# Changing a nanobody's interface with a Tol-pal thioesterase

The starting design is a nanobody (VHH) that sits against the β-strands of its target, the Tol-pal system-associated acyl-CoA thioesterase from Alphaproteobacteria.

Target sequence: MLHRFECRVYYDEVDFGGIVYYANYLKYIERARTEYVRDLGVDQTVLKDQGLVFAVKKLDADYLRPAKFDDVIRVETGLSAVTGARFFMEQNIWRKDEHLFACAVTIVCLTDLGKPARIPAEIRRKLQKNCA

Starting nanobody: QVQLVETGGGLVQAGGSLRLSCAASGSTFSIYTMGWFRQAPGKEREFVATITASGWFTYYADSVKGRFTISRDNGKNMVYLQMHSLKPEDTAIYYCAASQSFRGTRISGVDYWGQGTQVTVSS

Modelled complex:
């Protein structure tokens, strides 16, 4: 089932024309991913204590229509695949029924030194259980 | 290498329904966003519907929203386009397409095309 996260577009996220600056879409989907993994019972502070972090490796994004100041937007997130060191998500942003943004995201598990590491087994199991 | 074969085209009266099928062969079907495009005589090929590799998301051209439904069966390597409330304007050759791009809605992003199947909607 797709995860849903709502937020409001605030004034500091828009440019002079009143539309969201393109980089801020990445913040919206990041917040949605944070809440998604939290809802799966993944505690990222425990991951950090083990010297590990999740980082974005790749994004494939389409900007379809602008979000505007004071819009309420909905981020939909689905987990499409999980490997030993990576997981892949598909994320879309909507305003009501209007499609604003689409993104495929690759996330990698890294050590403190920035090297690829295996996702801990407990966490990988939780991700796999919710994978398409 | 992916090979795509469409079936299910034909002649139907306005208001009718058809279901198109696309059989894919070759390895790695499950990594592709799959879709349907169409080309009417004298017009450019246009996006109709796509479905992501995972099946989480579908995308539709405005002209077909609410009337067409795309689906996929990764176990059988099949993609379907269920068409309802057909109009003469839907008359075209319908092509199955496979793309590694996420939304798969642009012709330039299509990696593999089928041979096409004719749909003719009479008034």
């Amino acid at each position: 089932m797709l995860h849903r996260f709502e937020c409001r577009v605030y004034y500091d996220e828009v440019d002079f024309g009143g539309i969201v600056y393109y980089a801020n879409y990445l913040k919206y989907i990041e917040r949605a991913r944070t809440e998604y993994v939290r809802d799966l019972g993944v505690d990222q502070t425990v991951l950090k204590d083990q010297g590990l972090v999740f980082a974005v490796k790749k994004l494939d994004a389409d900007y379809l229509r602008p979000a505007k100041f004071d819009d309420v937007i909905r981020v939909e997130t689905g987990l499409s695949a999980v490997t030993g060191a990576r997981f892949f998500m598909e994320q879309n942003i909507w305003r009501k029924d209007e499609h604003l943004f689409a993104c495929a995201v690759t996330i990698v598990c890294l050590t403190d030194l920035g090297k690829p590491a295996r996702i801990p087994a407990e966490i990988r199991r939780k991700l796999q259980k919710n994978c398409a | 290498q992916v090979q795509l074969v469409e079936t299910g085209g034909g002649l139907v009266q306005a208001g009718g329904s058809l279901r198109l099928s696309c059989a894919a062969s070759g390895s790695t079907f499950s990594i592709y966003t799959m879709g349907w495009f169409r080309q009417a005589p004298g017009k450019e090929r246009e996006f109709v519907a796509t479905i992501t590799a995972s099946g989480w998301f579908t995308y539709y051209a405005d002209s077909v929203k609410g009337r067409f439904t795309i689906s996929r069966d990764n176990g059988k390597n099949m993609v379907y386009l269920q068409m309802h409330s057909l109009k003469p304007e839907d008359t075209a050759i319908y092509y199955c397409a496979a793309s590694q791009s996420f939304r798969g809605t642009r012709i330039s992003g299509v990696d593999y095309w089928g041979q096409g199947t004719q749909v003719t909607v009479s008034s």

Residues are numbered sequentially along each chain, without an antibody numbering scheme. All structures are computed, and each effect on binding reflects a prediction model's assessment of the interface rather than a measurement.

In the binder's CDR2 loop, T52 and S54 hydrogen-bond to target E90. Binder W56 lies against target M1, L2, G78, L79 and A132, while its neighbors F57 and Y59 meet the surface around target N92. In CDR3, F102 rests on target E90, A102, C103 and A104, and binder R103 forms a salt bridge with target D62.

## Step 1: Y59F

Q: What does Y59F in the binder's CDR2 do?

A: Predicted binding is weaker, so the starting design remains the running best. Y59 hydrogen-bonds to target N92 and leans on target H99. Phenylalanine keeps the ring but lacks the hydroxyl, and the variant cannot be placed reliably, which suggests that the hydrogen bond matters.

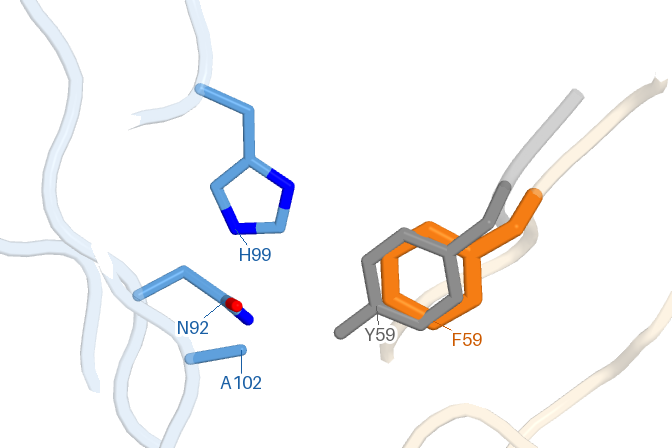
Y59F beside target N92, H99 and A102, with the old side chain gray, the new one orange and target residues blue. Dashes in these pictures mark polar contacts in a single prediction; the discussion ignores those that don't recur across predictions.

## Step 2: S30R

Q: How does S30R in CDR1 compare with the running best?

A: It scores about the same and is not kept. Neither serine nor the longer, positively charged arginine makes a lasting contact with the target here.

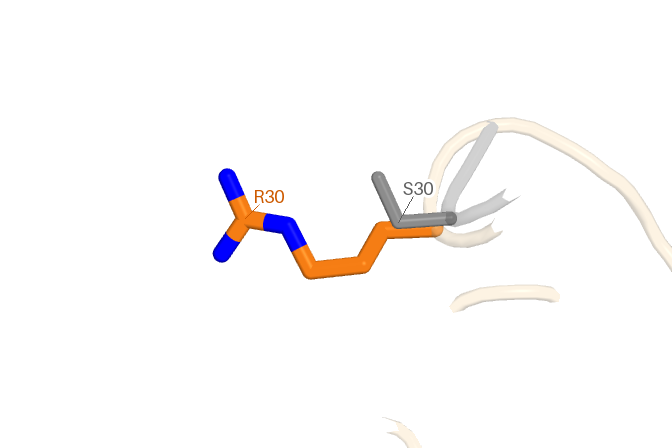
S30R, with no target residue near enough to draw.

## Step 3: F57Y

Q: What follows from F57Y in CDR2?

A: The change is computed to be unfavorable and is dropped. F57 fits against target L2, E76, E90 and N92. An added hydroxyl may be hard to accommodate there, though the variant's position is too uncertain to show why.

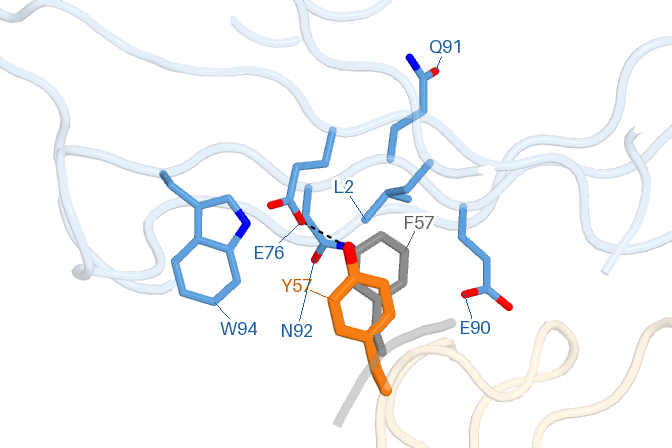
F57Y among target L2, E76, E90 and N92.

## Step 4: S101F and S108N

Q: How do S101F and S108N, both in CDR3, fare together?

A: The pair scores below the running best and is set aside. Binder S101 only grazes target D60, and binder S108 has no consistent partner. The variant has no dependable modelled placement, and neither change can be singled out as the cause.

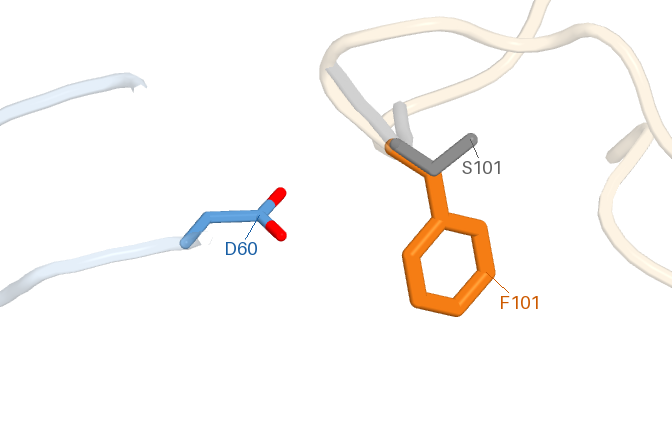
S101F next to target D60.

## Step 5: S54G

Q: What is the effect of S54G in CDR2?

A: This variant is expected to be a much stronger binder and becomes the running best. S54 touches target S80 and hydrogen-bonds to target E90. G54 bonds to E90 through its backbone, while the S80 contact and binder T52's packing against E90 disappear. With no side chain and more backbone freedom, glycine may let the loop meet the carboxylate in a better geometry.

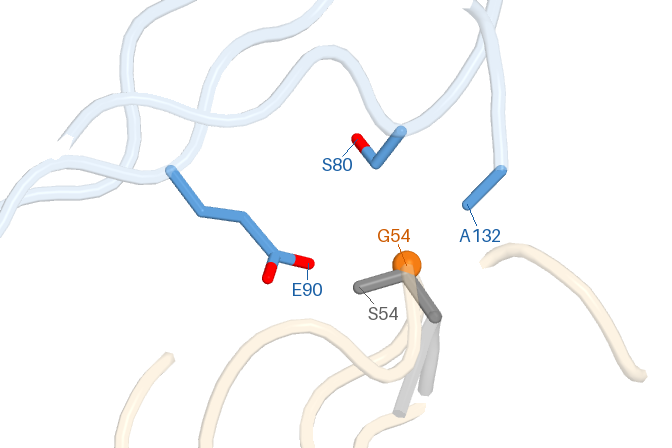
S54G with target S80, E90 and A132.

## Step 6: F57Y

Q: With G54 in place, what does F57Y do?

A: Predicted binding is much weaker, and F57 stays. Tyrosine hydrogen-bonds to target E76 and N92, but of phenylalanine's packing partners it keeps only N92. Binder W56 loses target M1 and its bond to the L79 backbone, binder Y59 loses its bond to target N92, and binder I31 gains contact with target F88. New hydrogen bonds need not be a net gain, perhaps because polar groups must shed water to form them.

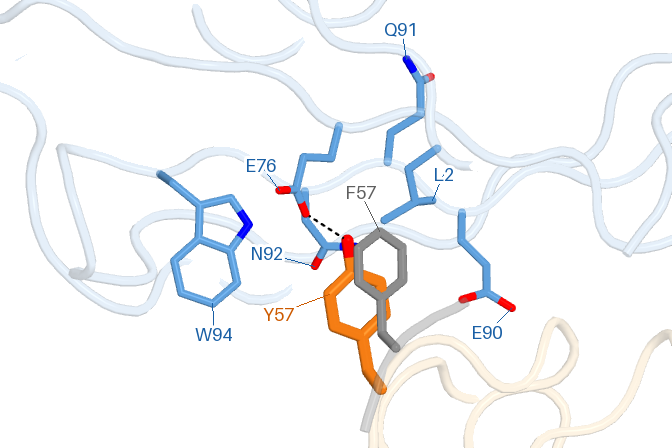
F57Y surrounded by target L2, E76, E90 and N92.

## Step 7: R103K

Q: What happens with R103K in CDR3?

A: It is predicted to destabilize the complex greatly and is discarded. R103 pairs with target D62 and lies against target A102, whereas the lysine variant finds no convincing placement. Since lysine is also positive, arginine's reach and its flat, hydrogen-bonding guanidinium group probably matter.

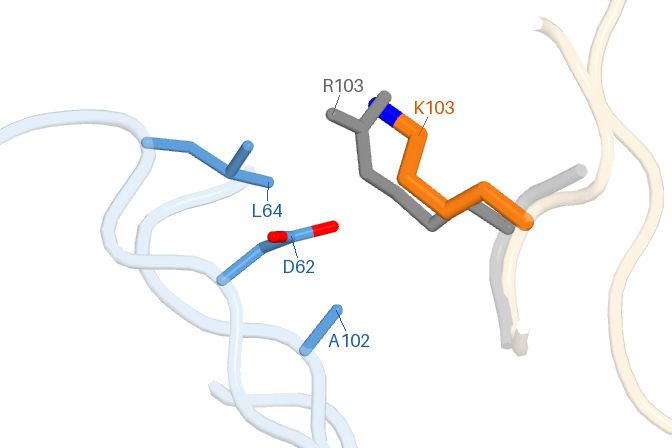
R103K near target D62, L64 and A102.

## Step 8: S30R

Q: How does S30R fare in the design carrying G54?

A: Predicted binding is essentially unchanged, so the running best keeps serine. As before, neither residue engages the target steadily.

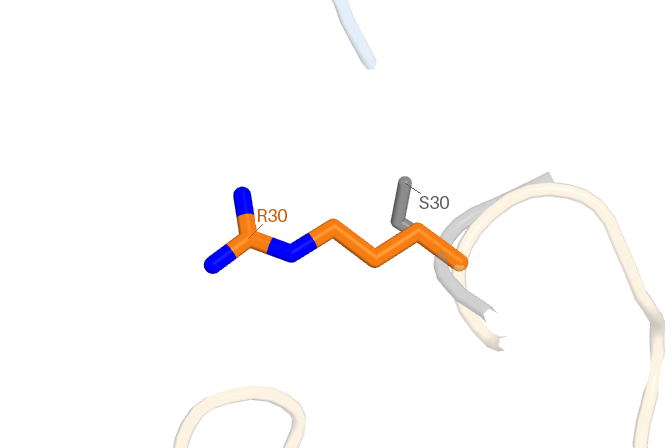
S30R, with no target residue within drawing distance.

## Step 9: F57L

Q: Where does F57L in CDR2 leave the design?

A: It scores level with the running best and is not adopted. Leucine trades target L2, E76, E90 and N92 for H99. Binder I31 gains packing against target F88, as does binder F102 against target D60.

Binder W56 and Y59 lose the same contacts as in step 6, so those losses alone cannot explain tyrosine's result. The position may simply suit a nonpolar side chain, aromatic or not.

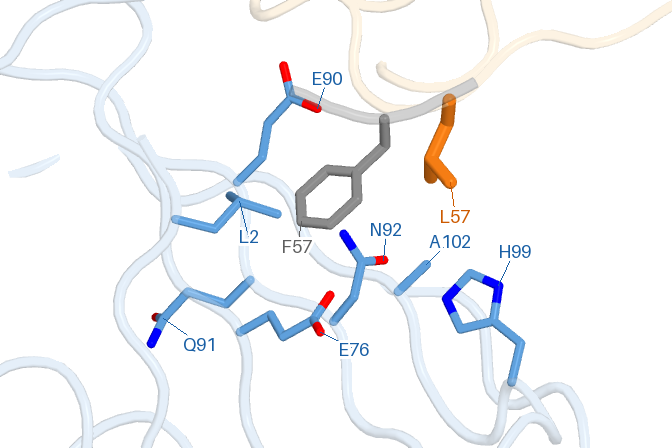
F57L with target L2, E76, E90, N92 and H99.

## Step 10: G54E

Q: What comes of G54E in CDR2?

A: The change is computed to be highly unfavorable, and glycine stays. G54 bonds to target E90 through its backbone, while the glutamate variant cannot be positioned with confidence. Added bulk and a negative charge beside E90 are plausible causes, consistent with glycine also outscoring serine.

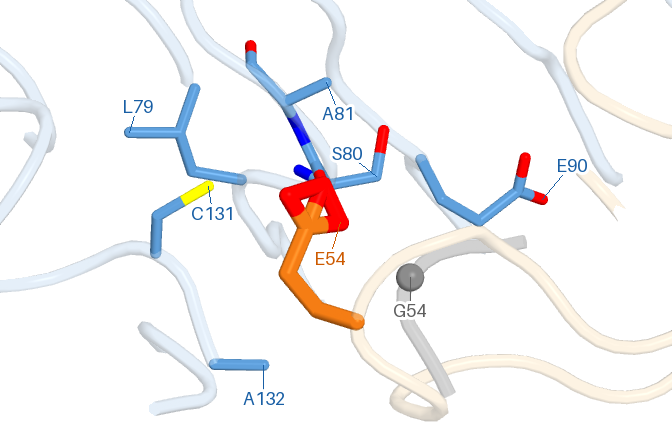
G54E near target S80, E90 and A132.

## Step 11: W56T and F57Q

Q: How does the design respond to W56T with F57Q in CDR2?

A: It is expected to be a far weaker binder, and neither change is kept. The two original rings cover target M1, L2, E76, G78, L79, E90, N92 and A132, and the tryptophan also bonds to the L79 backbone. No reliable arrangement emerges with the smaller polar residues. Lost packing is a likely reason, though each change's share is unknown.

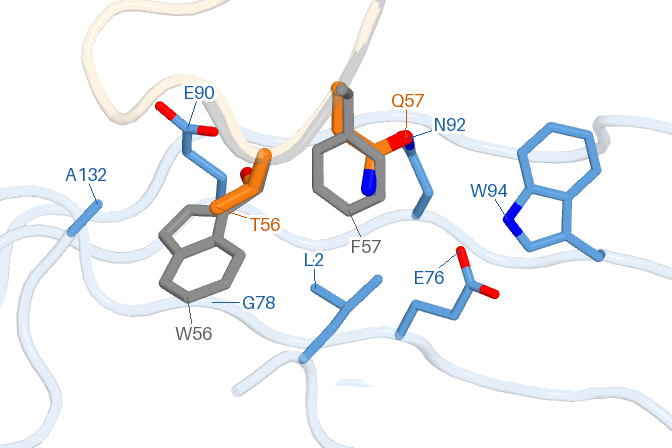
W56T and F57Q laid onto the earlier design's pose, near target L2, E76, G78, E90, N92 and A132.

## Step 12: S30R and F102T

Q: What results from combining S30R in CDR1 with F102T in CDR3?

A: Predicted binding is stronger, and both changes enter the running best. Unlike S30, R30 now hydrogen-bonds to the backbone of target A132. Binder T102 keeps phenylalanine's backbone bond to target D60 and its contacts with target A102, C103 and A104, but packs against D60 and D62 in place of E90. Binder I31 also meets target F88.

A small polar side chain may suit this acidic patch. However, although S30R alone is neutral, F102T is not tried alone, so the gain may need both.

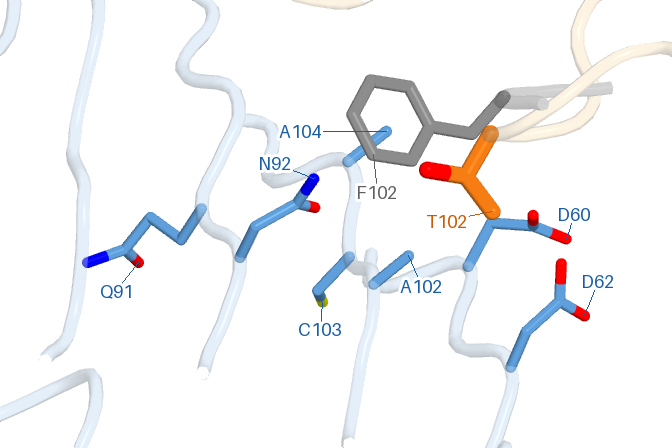
F102T among target D60, D62, A102, C103 and A104.

## Step 13: S101R

Q: What does S101R in CDR3 do?

A: It is predicted to stabilize the complex and is carried forward. Where serine only brushes target D60, arginine forms a salt bridge with it. A long, positive side chain appears to make use of an acidic group that serine hardly reaches.

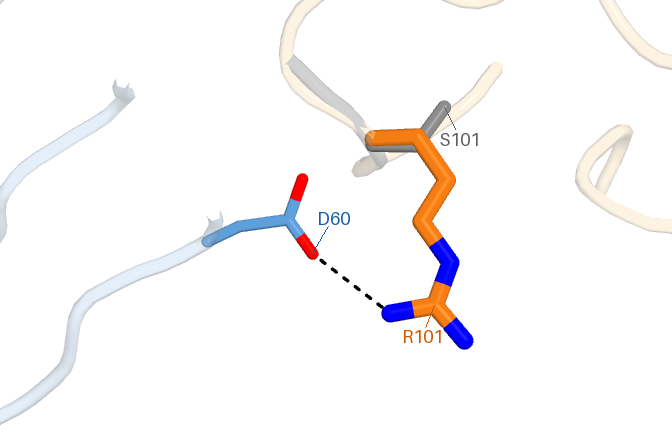
S101R beside target D60.

## Step 14: R101P

Q: How does R101P at the same position compare?

A: It scores far below the running best, so arginine remains. Proline touches target A104 but gives up the salt bridge to D60. Binder T102 loses its backbone bond to D60 and its contact with target A102, and binder R30 loses a bond to the backbone of target S80. Beyond removing the charge, proline's rigid ring probably reshapes the loop.

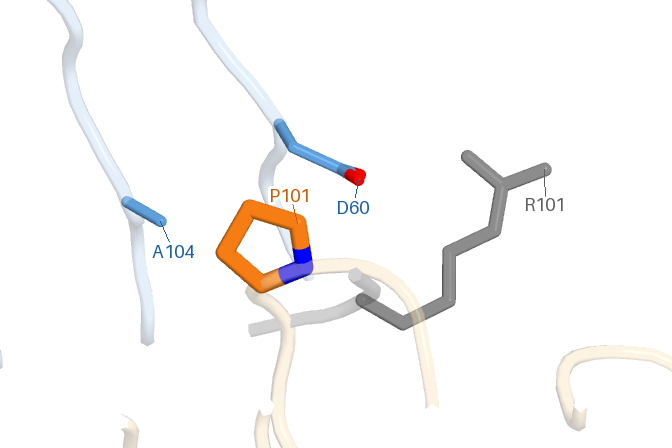
R101P with target D60 and A104.

## Step 15: D111N

Q: What is the effect of D111N in CDR3?

A: The change is computed to be roughly neutral and is left out. Neither residue holds a contact with the target, so this negative charge seems to matter little to the interface.

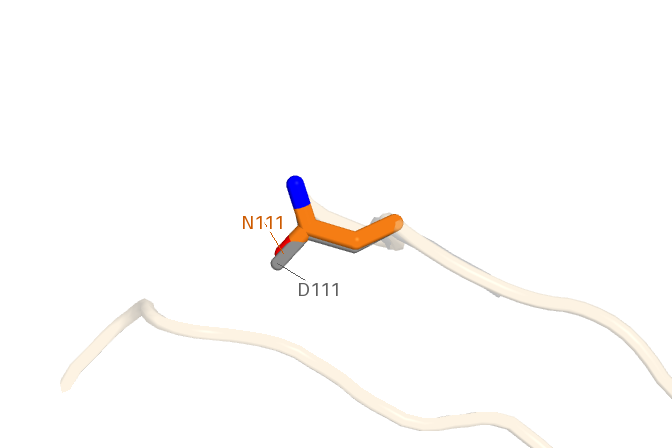
D111N, with no target residue close enough to show.

## Step 16: G55P and R103T

Q: How do G55P in CDR2 and R103T in CDR3 fare as a pair?

A: Predicted binding is far weaker, and the running best stands. Binder G55 only skims target E90, while binder R103 lies along target D62, L64 and A102 and forms the D62 salt bridge. The variant's placement is unresolved. Losing that bridge, stiffening CDR2, or both could be responsible.

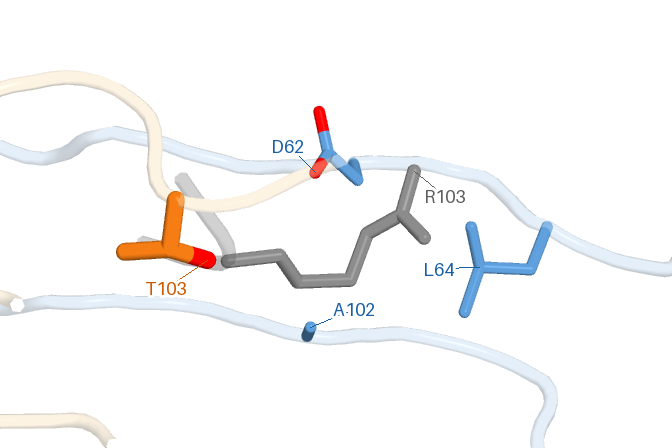
R103T laid onto the earlier design's pose, beside target D62, L64 and A102.

## Step 17: Q100E

Q: What follows from Q100E in CDR3?

A: It is predicted to destabilize the complex severely and is dropped. Q100 makes only glancing contact with target K58, and glutamate forms no steady contact despite that lysine's opposite charge. Binder T102 loses both its backbone bond and its packing with target D60, and binder W56 loses contact with target E90. An extra negative charge near the acidic patch may displace the loop.

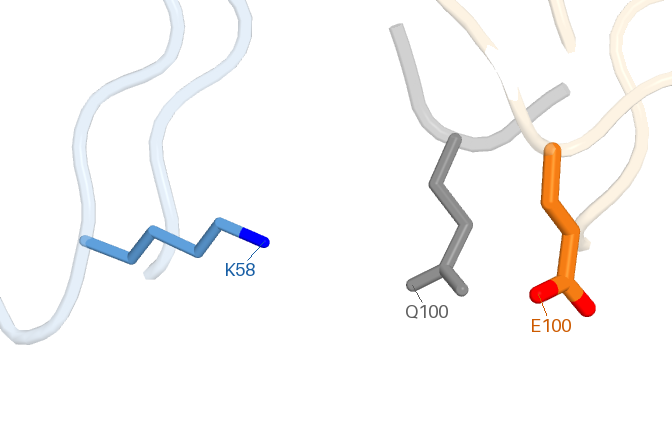
Q100E near target K58.

## Step 18: G109D

Q: What happens with G109D in CDR3?

A: It scores about even with the running best and is not kept. Neither glycine nor aspartate has a regular target partner, which suggests that added negative charge is tolerated away from the contact surface.

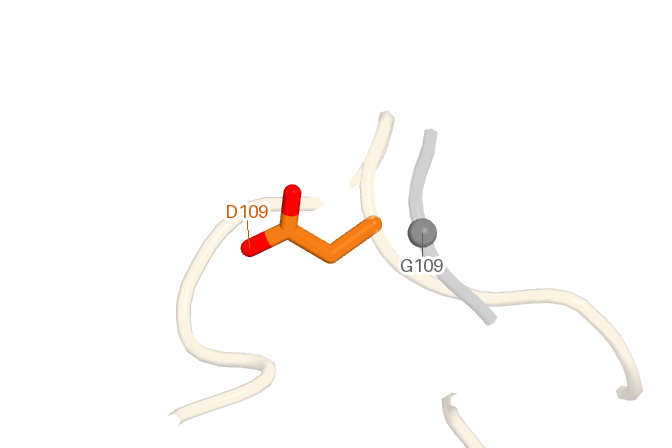
G109D, with no target residue near enough to appear.

## The overall best design

The best design carries S30R, S54G, S101R and F102T. It is expected to be a much stronger binder than the starting design, and its interface is modelled with confidence.

Its sequence: QVQLVETGGGLVQAGGSLRLSCAASGSTFRIYTMGWFRQAPGKEREFVATITAGGWFTYYADSVKGRFTISRDNGKNMVYLQMHSLKPEDTAIYYCAASQRTRGTRISGVDYWGQGTQVTVSS

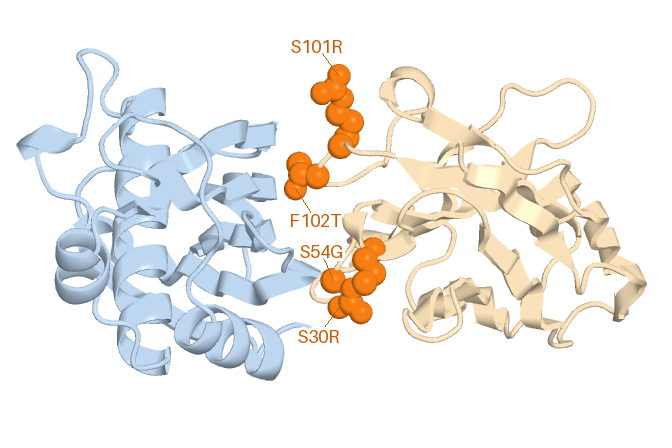
The whole final complex, with the target pale blue, the binder pale orange and side chains that differ from the start as orange spheres.

## What this target wants from a binder

In CDR2, the predictions favor a compact turn around target E90, which hydrogen-bonds to binder T52 and the backbones of A53 and G54. Glycine is the best residue tried at 54. Beside the turn, they favor W56 for broad packing, a nonpolar phenylalanine or leucine at 57, and Y59 with its hydroxyl near target N92.

In CDR3, they favor arginines at 101 and 103, paired with target D60 and D62 respectively. Between them, binder T102 holds a backbone bond to D60. Its predicted benefit is seen together with binder R30, which reaches the backbones of target S80 and A132.

The predictions argue against glutamate at binder position 54 or 100, tyrosine at 57, phenylalanine at 59, proline at 101, lysine at 103, and replacing both W56 and F57 with smaller polar residues. The changes tried at 109 and 111, which lack steady target contacts, make little computed difference.